Variants of a minibinder against a bacterial phosphatidylinositol kinase

The target was a bacterial phosphatidylinositol kinase, modelled with the sequence: MNRKGKVFFNGTPAGVIEQNDDGYIFAYDKEYLEDKSSKPISLTLPMRDEPYTSKTIFPFFDGLIPEGWLLDIATNNWKLNPRDRMGLLLAVCGDCIGAVHIEEIKA

The starting minibinder had the sequence: NGEEEEIEEELRKLRAIHRYFMKGLSEVAKAASDEQKNDPFKIYKEGRHVADFAEALEEDLEDLLKRTKDEKAKRELRRMLRDLRRAFQ

Here is the predicted structure of the unmutated complex.
Amino acid sequence: MNRKGKVFFNGTPAGVIEQNDDGYIFAYDKEYLEDKSSKPISLTLPMRDEPYTSKTIFPFFDGLIPEGWLLDIATNNWKLNPRDRMGLLLAVCGDCIGAVHIEEIKA
Amino acid sequence: NGEEEEIEEELRKLRAIHRYFMKGLSEVAKAASDEQKNDPFKIYKEGRHVADFAEALEEDLEDLLKRTKDEKAKRELRRMLRDLRRAFQ
């Protein structure tokens, strides 16, 4: 099952985060990389052409997800699985946390 | 009917979430006043999520209020909305 989120930095499309059967992929958009004013979305994810891959969710994205009592509310109010980190990311990070927000890309 | 049963179930869930949210919000406000004991970024992140969840909860409460015909339930929903809105003023 493939799920994708469009990642915005300061309101500008910056890249795509994807979950598939092999794990997670994050790639910056070519237009974002070509814009001289662009900055990396995180110091842990420098701008480059090559995608980043990981078996587990990238720490930067995991750090956007609420914890504790707020996570309990998200799971109860939106019926989300707390173990489904990608599902949580797509559901609760649509409004900006700092400079970043994420919009689900639906098939 | 089935629609009224859905409304009652949703009201029970929102009542529980509203109570839990208001309690948690009070505790966040107390923690924020003691900045020396807390990580500023974690407080900022928590505050942003609190604001987002309050907006989402407000939308859910308003939507249910539009669908609810029982006057007692309407008064309860309006009270929950007032409590939520006052917490951010």
């Amino acid at each position: 099952m493939n799920r994708k989120g469009k990642v915005f930095f300061n309101g500008t499309p910056a890249g795509v985060i994807e979950q598939n059967d092999d794990g997670y992929i994050f790639a910056y958009d070519k237009e974002y990389l070509e814009d001289k004013s662009s900055k990396p979305i995180s110091l842990t994810l420098p701008m480059r052409d090559e995608p980043y891959t990981s078996k587990t969710i990238f720490p930067f994205f995991d750090g956007l997800i609420p914890e504790g009592w707020l996570l309990d509310i998200a799971t109860n109010n939106w019926k989300l699985n707390p173990r489904d980190r990608m599902g949580l990311l797509l559901a609760v990070c649509g409004d900006c946390i700092g400079a970043v927000h994420i919009e689900e890309i639906k098939a | 009917n089935g629609e009224e049963e859905e409304i009652e179930e949703e009201l029970r869930k929102l009542r529980a979430i509203h109570r839990y949210f208001m309690k948690g919000l009070s505790e966040v406000a107390k923690a924020a006043s003691d900045e020396q004991k807390n990580d500023p970024f974690k407080i900022y992140k928590e505050g942003r999520h609190v604001a987002d969840f309050a907006e989402a909860l407000e939308e859910d409460l308003e939507d249910l209020l539009k669908r609810t015909k029982d006057e007692k339930a309407k008064r309860e929903l309006r009270r929950m909305l007032r409590d939520l809105r006052r917490a951010f003023q």

All structures and binding outcomes reported here were predicted by computation, not measured.

The first mutant, Y20K/K45M, altered helices 1 and 2 of the starting design, which could not be placed reliably on the target. Binding under these changes was predicted to be impaired. The mutant could not be placed either, so no contacts explained the result, and the start remained the working design.

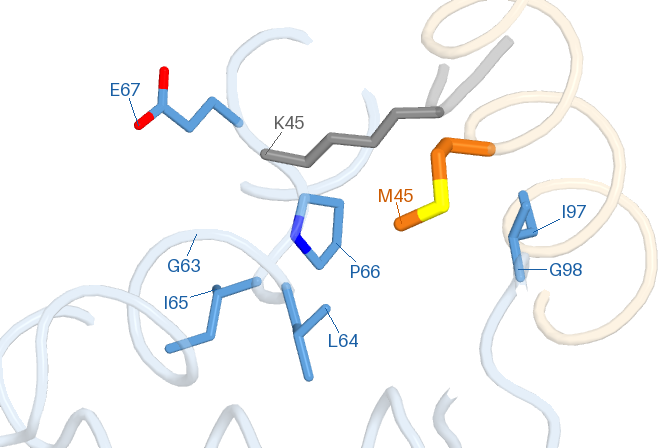
K45M is shown with target G63 to E67, with the old side chain gray, the new one orange and target residues blue. Each close-up shows one of several predicted models, with close polar atoms joined by dashes; only those that persist from model to model count as bonds in the text.

D52R/E55R reversed two charges on helix 2, at positions with no assignable contacts. The mutation boosted predicted affinity and became the working design. Both arginines formed salt bridges with target D95, and R52 also lay against target V92 and hydrogen-bonded to the backbone of A91. The pair probably replaced repulsion from D95 with attraction.

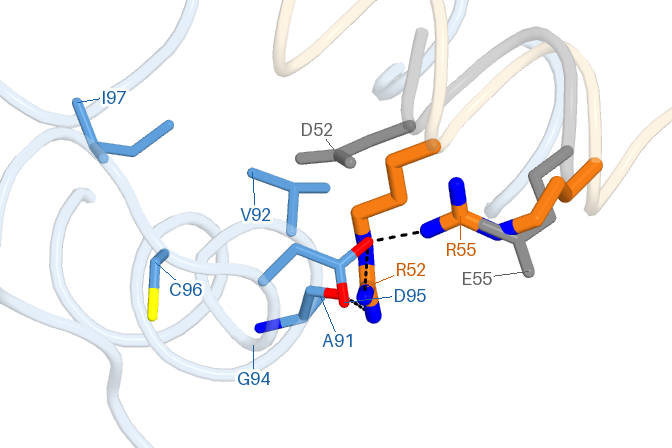
D52R/E55R is shown with target A91, V92 and D95.

Y20K/K45M/H49A replaced Y20, which hydrogen-bonded to target D72, and K45 and H49, which bonded to the target backbone from G63 to I65. K45 also paired with target E67. The changes greatly reduced predicted binding, leaving no reliable complex. Lost hydrogen bonds were a plausible cause, although no change was isolated.

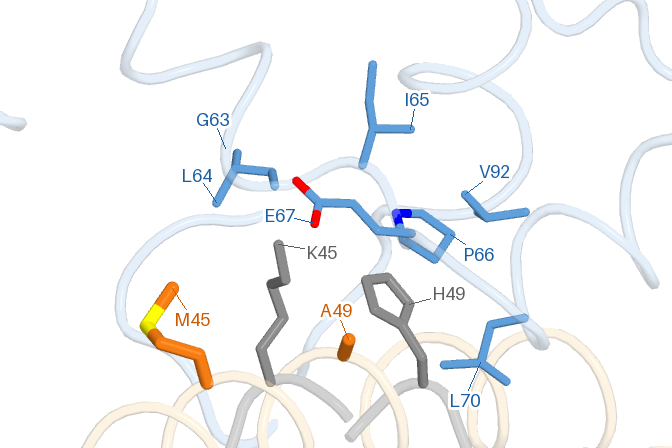
K45M/H49A is shown with target G63 to E67.

K13M/F53Y/R55G altered K13, near the like-charged target K79; F53, nestled among target L70, I73, A74, W78 and V92; and R55, a partner of target D95. With these changes, the binder was predicted to fall far short of the working design. Its placement became uncertain, possibly because a hydroxyl entered a nonpolar pocket while a salt bridge was removed.

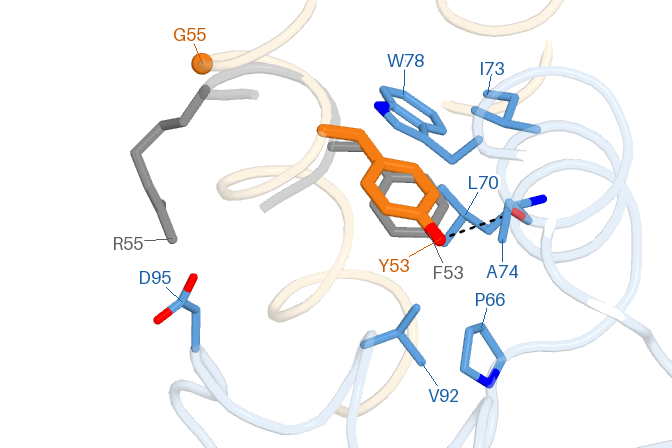
F53Y/R55G is shown with target L70, W78, V92 and D95.

R48K replaced a helix 2 arginine that hydrogen-bonded to the backbone of target C96 and rested on I97. Predicted binding was essentially preserved. The lysine only grazed target C96, and binder R52 lost its packing against target D95, suggesting that these contacts mattered little. The change was not retained.

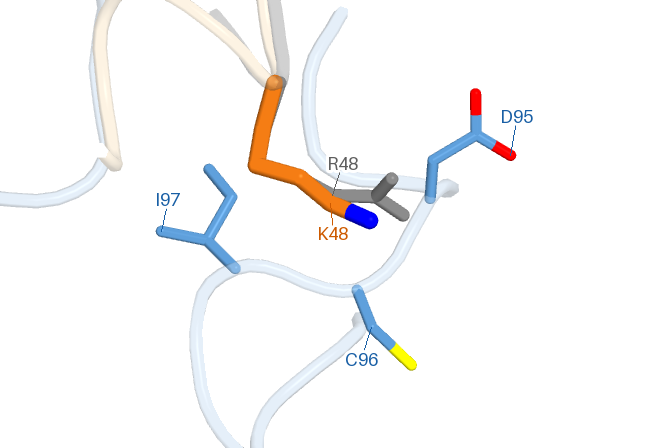
R48K is shown with target D95, C96 and I97.

E46A/F53V/A56L changed the pocket residue F53 together with E46 and A56, which touched target L70 and W78, respectively. The mutation severely compromised predicted affinity, and no dependable binding mode emerged. Valine may have underfilled the pocket, although the other changes could have contributed.

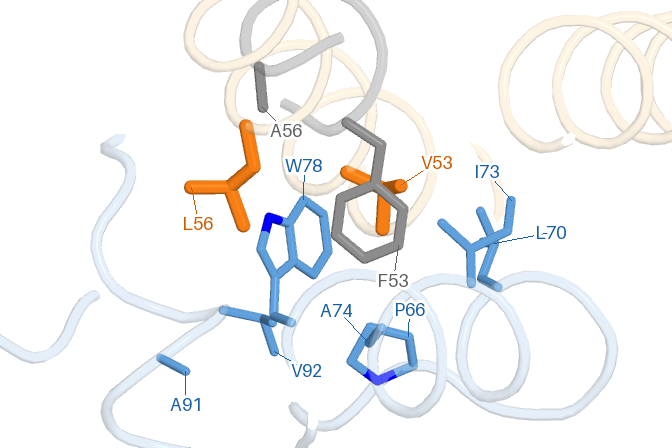
F53V/A56L is shown with target L70, I73, W78 and V92.

Y20D/R55K replaced the tyrosine lying against target D72 and I73 and an arginine paired with target D95. The effect was a large reduction in predicted binding, with no well-defined complex. Because lysine kept the positive charge, the likelier cause was the exchange of an aromatic ring for a carboxylate beside target D72.

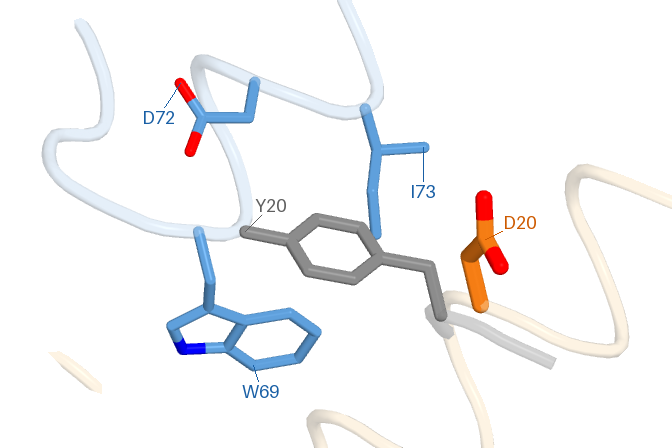
Y20D is shown with target W69, D72 and I73.

Y20L/G24S/A56E altered the same tyrosine, along with G24, which brushed target W69, and A56, which touched target W78. With these changes, the binder underperformed the working design by a wide predicted margin and had no settled position. Leucine could not hydrogen-bond to target D72, and the other two sites may have been ill suited to polar side chains.

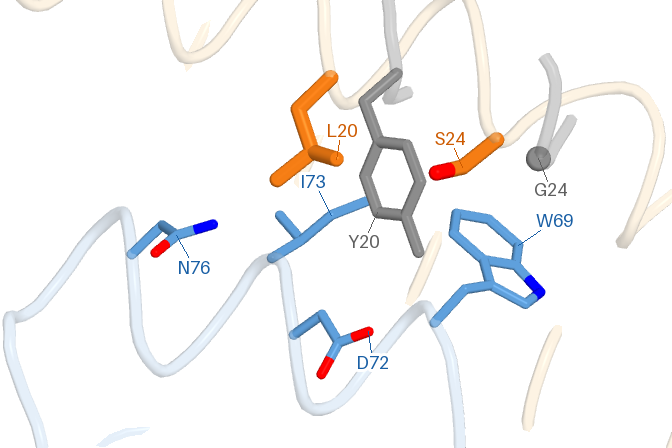
Y20L/G24S is shown with target W69, D72 and I73.

I17S/H49F/F53Y changed I17, which touched target N77; H49, which bonded to the backbone of target L64; and F53 in the pocket. Predicted binding was severely impaired, and the interface could not be modelled reliably. Phenylalanine at 49 could not supply the histidine's hydrogen bond, and tyrosine at 53 may again have brought a hydroxyl into nonpolar surroundings.

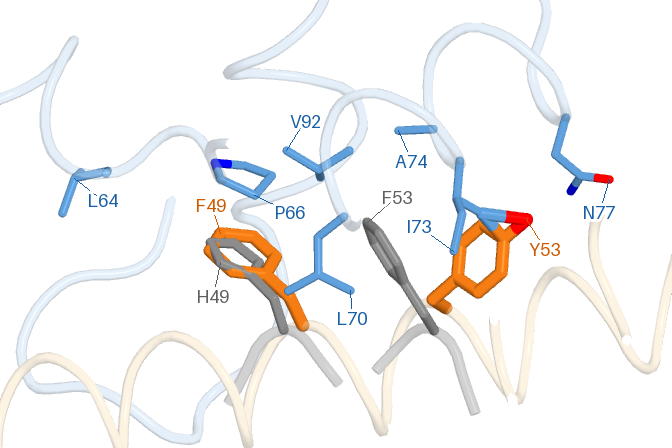
H49F/F53Y is shown with target L64, P66, L70 and V92.

V50A shortened a helix 2 residue that contacted target W69 and L70. The mutation boosted predicted affinity and was carried forward. Of those partners the alanine kept only W69, which now also met binder L25. The smaller side chain may have let this tryptophan settle more closely against helix 1.

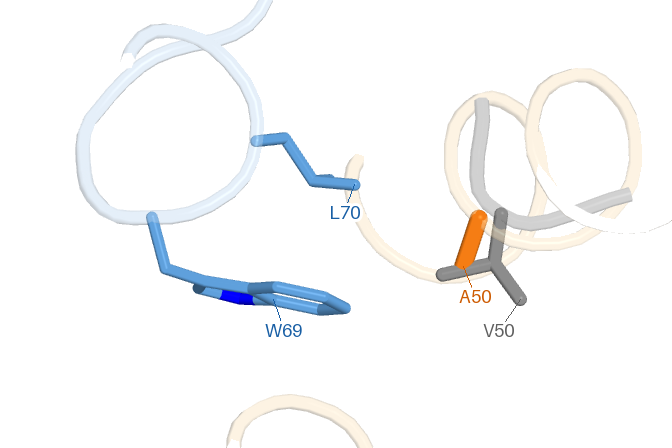
V50A is shown with target W69 and L70.

Y20D/L61Y replaced Y20, now against target W69 as well as D72 and I73, and L61, a helix 2 residue with no consistent target contact. The changes sharply reduced predicted binding and left the binder's position unresolved. As in the earlier Y20D mutant, loss of the ring and repulsion from target D72 offered a likely explanation.

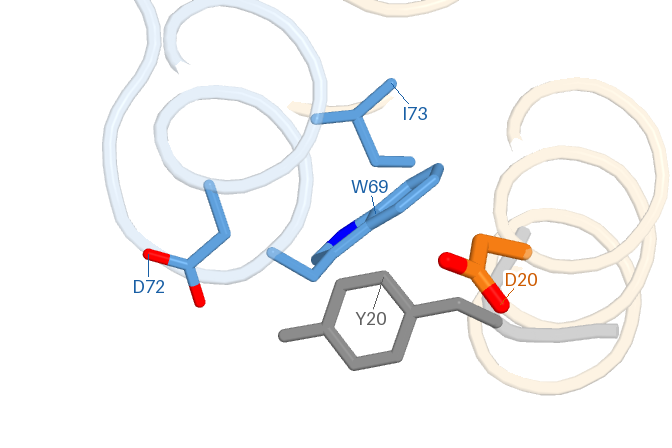
Y20D is shown beside target W69, D72 and I73.

G24D/F53L altered the helix 1 glycine at the edge of target W69 and the phenylalanine in the pocket. With both changes in place, the binder was predicted to perform far below the working design. No trustworthy complex resulted. Aspartate may have crowded the tryptophan, or leucine may have filled the pocket less fully than a flat ring.

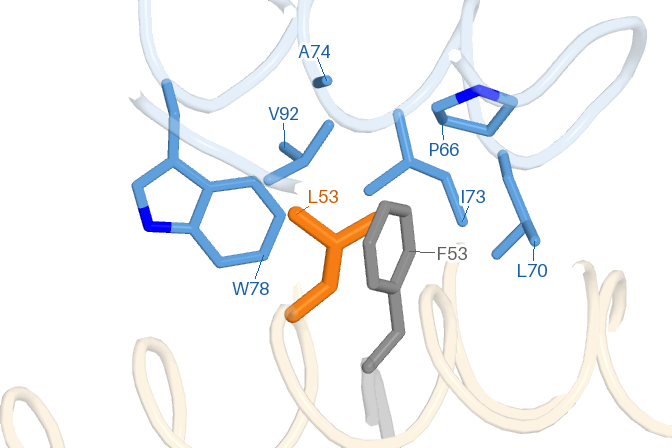
F53L is shown with target L70, I73, A74, W78 and V92.

F53V alone removed the ring seated among target L70, I73, A74, W78 and V92. Predicted binding was greatly impaired, and the binder could no longer be positioned with confidence. This isolated the importance of F53, whose hydrophobic pocket was probably too deep for a short, branched side chain.

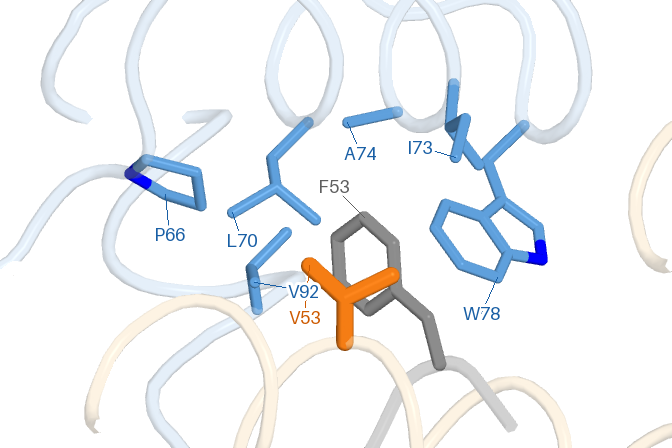
F53V is shown with target L70, I73, A74, W78 and V92.

I17T/V28L/F41E changed I17 and V28 on helix 1, which touched target N77 and W69, respectively, and F41 on helix 2, which skimmed target I97. The mutation raised predicted affinity and became the working design. T17 hydrogen-bonded to target N77, whereas L28 and E41 made no persistent target contact. Binder D60 gained a hydrogen bond to target W78, and binder K45 lost its salt bridge to target E67. The new hydrogen bonds may have outweighed the losses, but no single change could be credited.

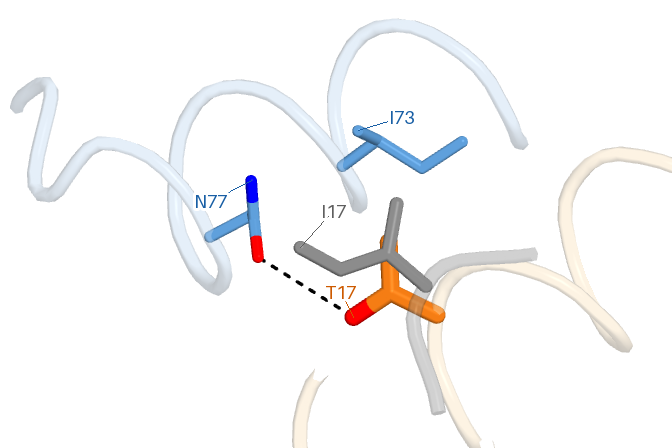
I17T is shown with target I73 and N77.

F53V/L57F removed the ring from the pocket and added one a helical turn away, where L57 lightly touched target W78. The result was a large drop in predicted binding. V53 reached only target P66 and L70, and F57 made only glancing contact with target N77 and W78. Although some contacts formed elsewhere, binder T17 and Y20 lost target N77 and W69, respectively. The relocated ring apparently could not substitute for F53.

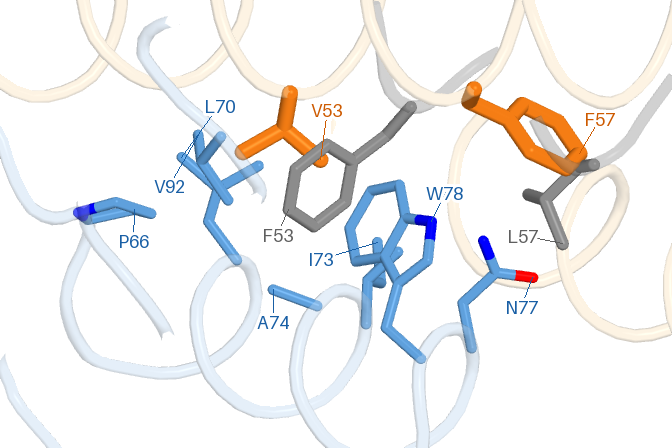
F53V/L57F is shown with target P66, L70, N77 and W78.

A56M lengthened a helix 2 residue resting on target W78. With it in place, the binder was predicted to outperform the working design, and the change was kept. Methionine contacted the same tryptophan, and its flexible, nonpolar side chain probably covered more of the ring.

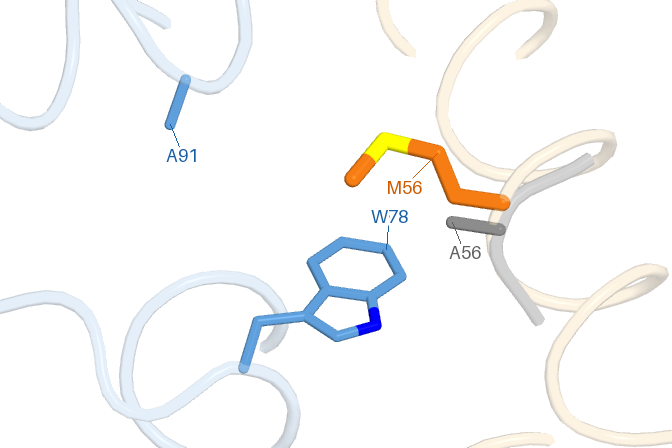
A56M is shown with target W78 and A91.

K45Y replaced the lysine that hydrogen-bonded to the backbone of target G63 and I65 and lay along L64. Predicted binding was impaired, so lysine was retained. The tyrosine leaned on target I97 instead, while binder Y44 and E46 lost hydrogen bonds to target G98 and W69, and binder R48 lost contact with target I97. The lysine's amine was probably better suited to the backbone carbonyls.

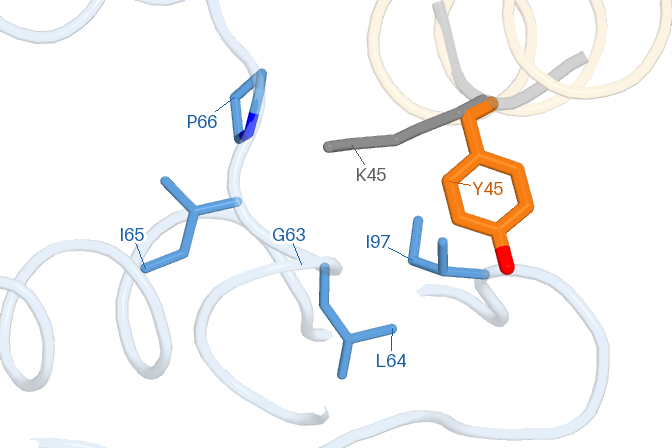
K45Y is shown with target G63, L64, I65 and I97.

The best design overall, I17T/V28L/F41E/V50A/D52R/E55R/A56M, had a confidently modelled interface and was predicted to bind far better than the start. Its sequence was: NGEEEEIEEELRKLRATHRYFMKGLSELAKAASDEQKNDPEKIYKEGRHAARFARMLEEDLEDLLKRTKDEKAKRELRRMLRDLRRAFQ

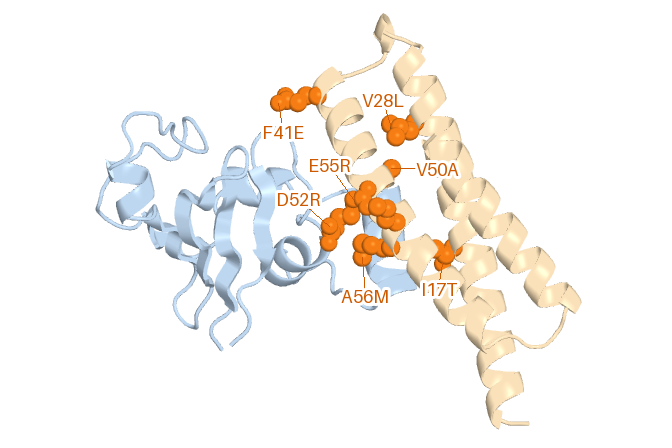
The final complex is shown with the target pale blue, the binder pale orange and side chains that differ from the start as orange spheres.

Overall, the predictions favored a hydrophobic center on binder helix 2, with phenylalanine at 53 in the pocket formed by target L70, I73, A74, W78 and V92, methionine at 56 against target W78, and a small residue at 50 beside target W69. Around it, they favored arginines at 52 and 55 facing target D95, and hydrogen-bond donors at 45 and 49 for the target backbone from G63 to I65. Position 48 accepted arginine or lysine. On helix 1, the preferred design offered tyrosine at 20 to target D72, threonine at 17 to target N77, and nonpolar F21 and L25 to target W69. The predictions argued against valine at 53, tyrosine at 45 and an acidic pair at 52 and 55. Other replacements of F53, and all those of Y20, G24 and H49, also fared poorly, although they were tested only alongside other changes.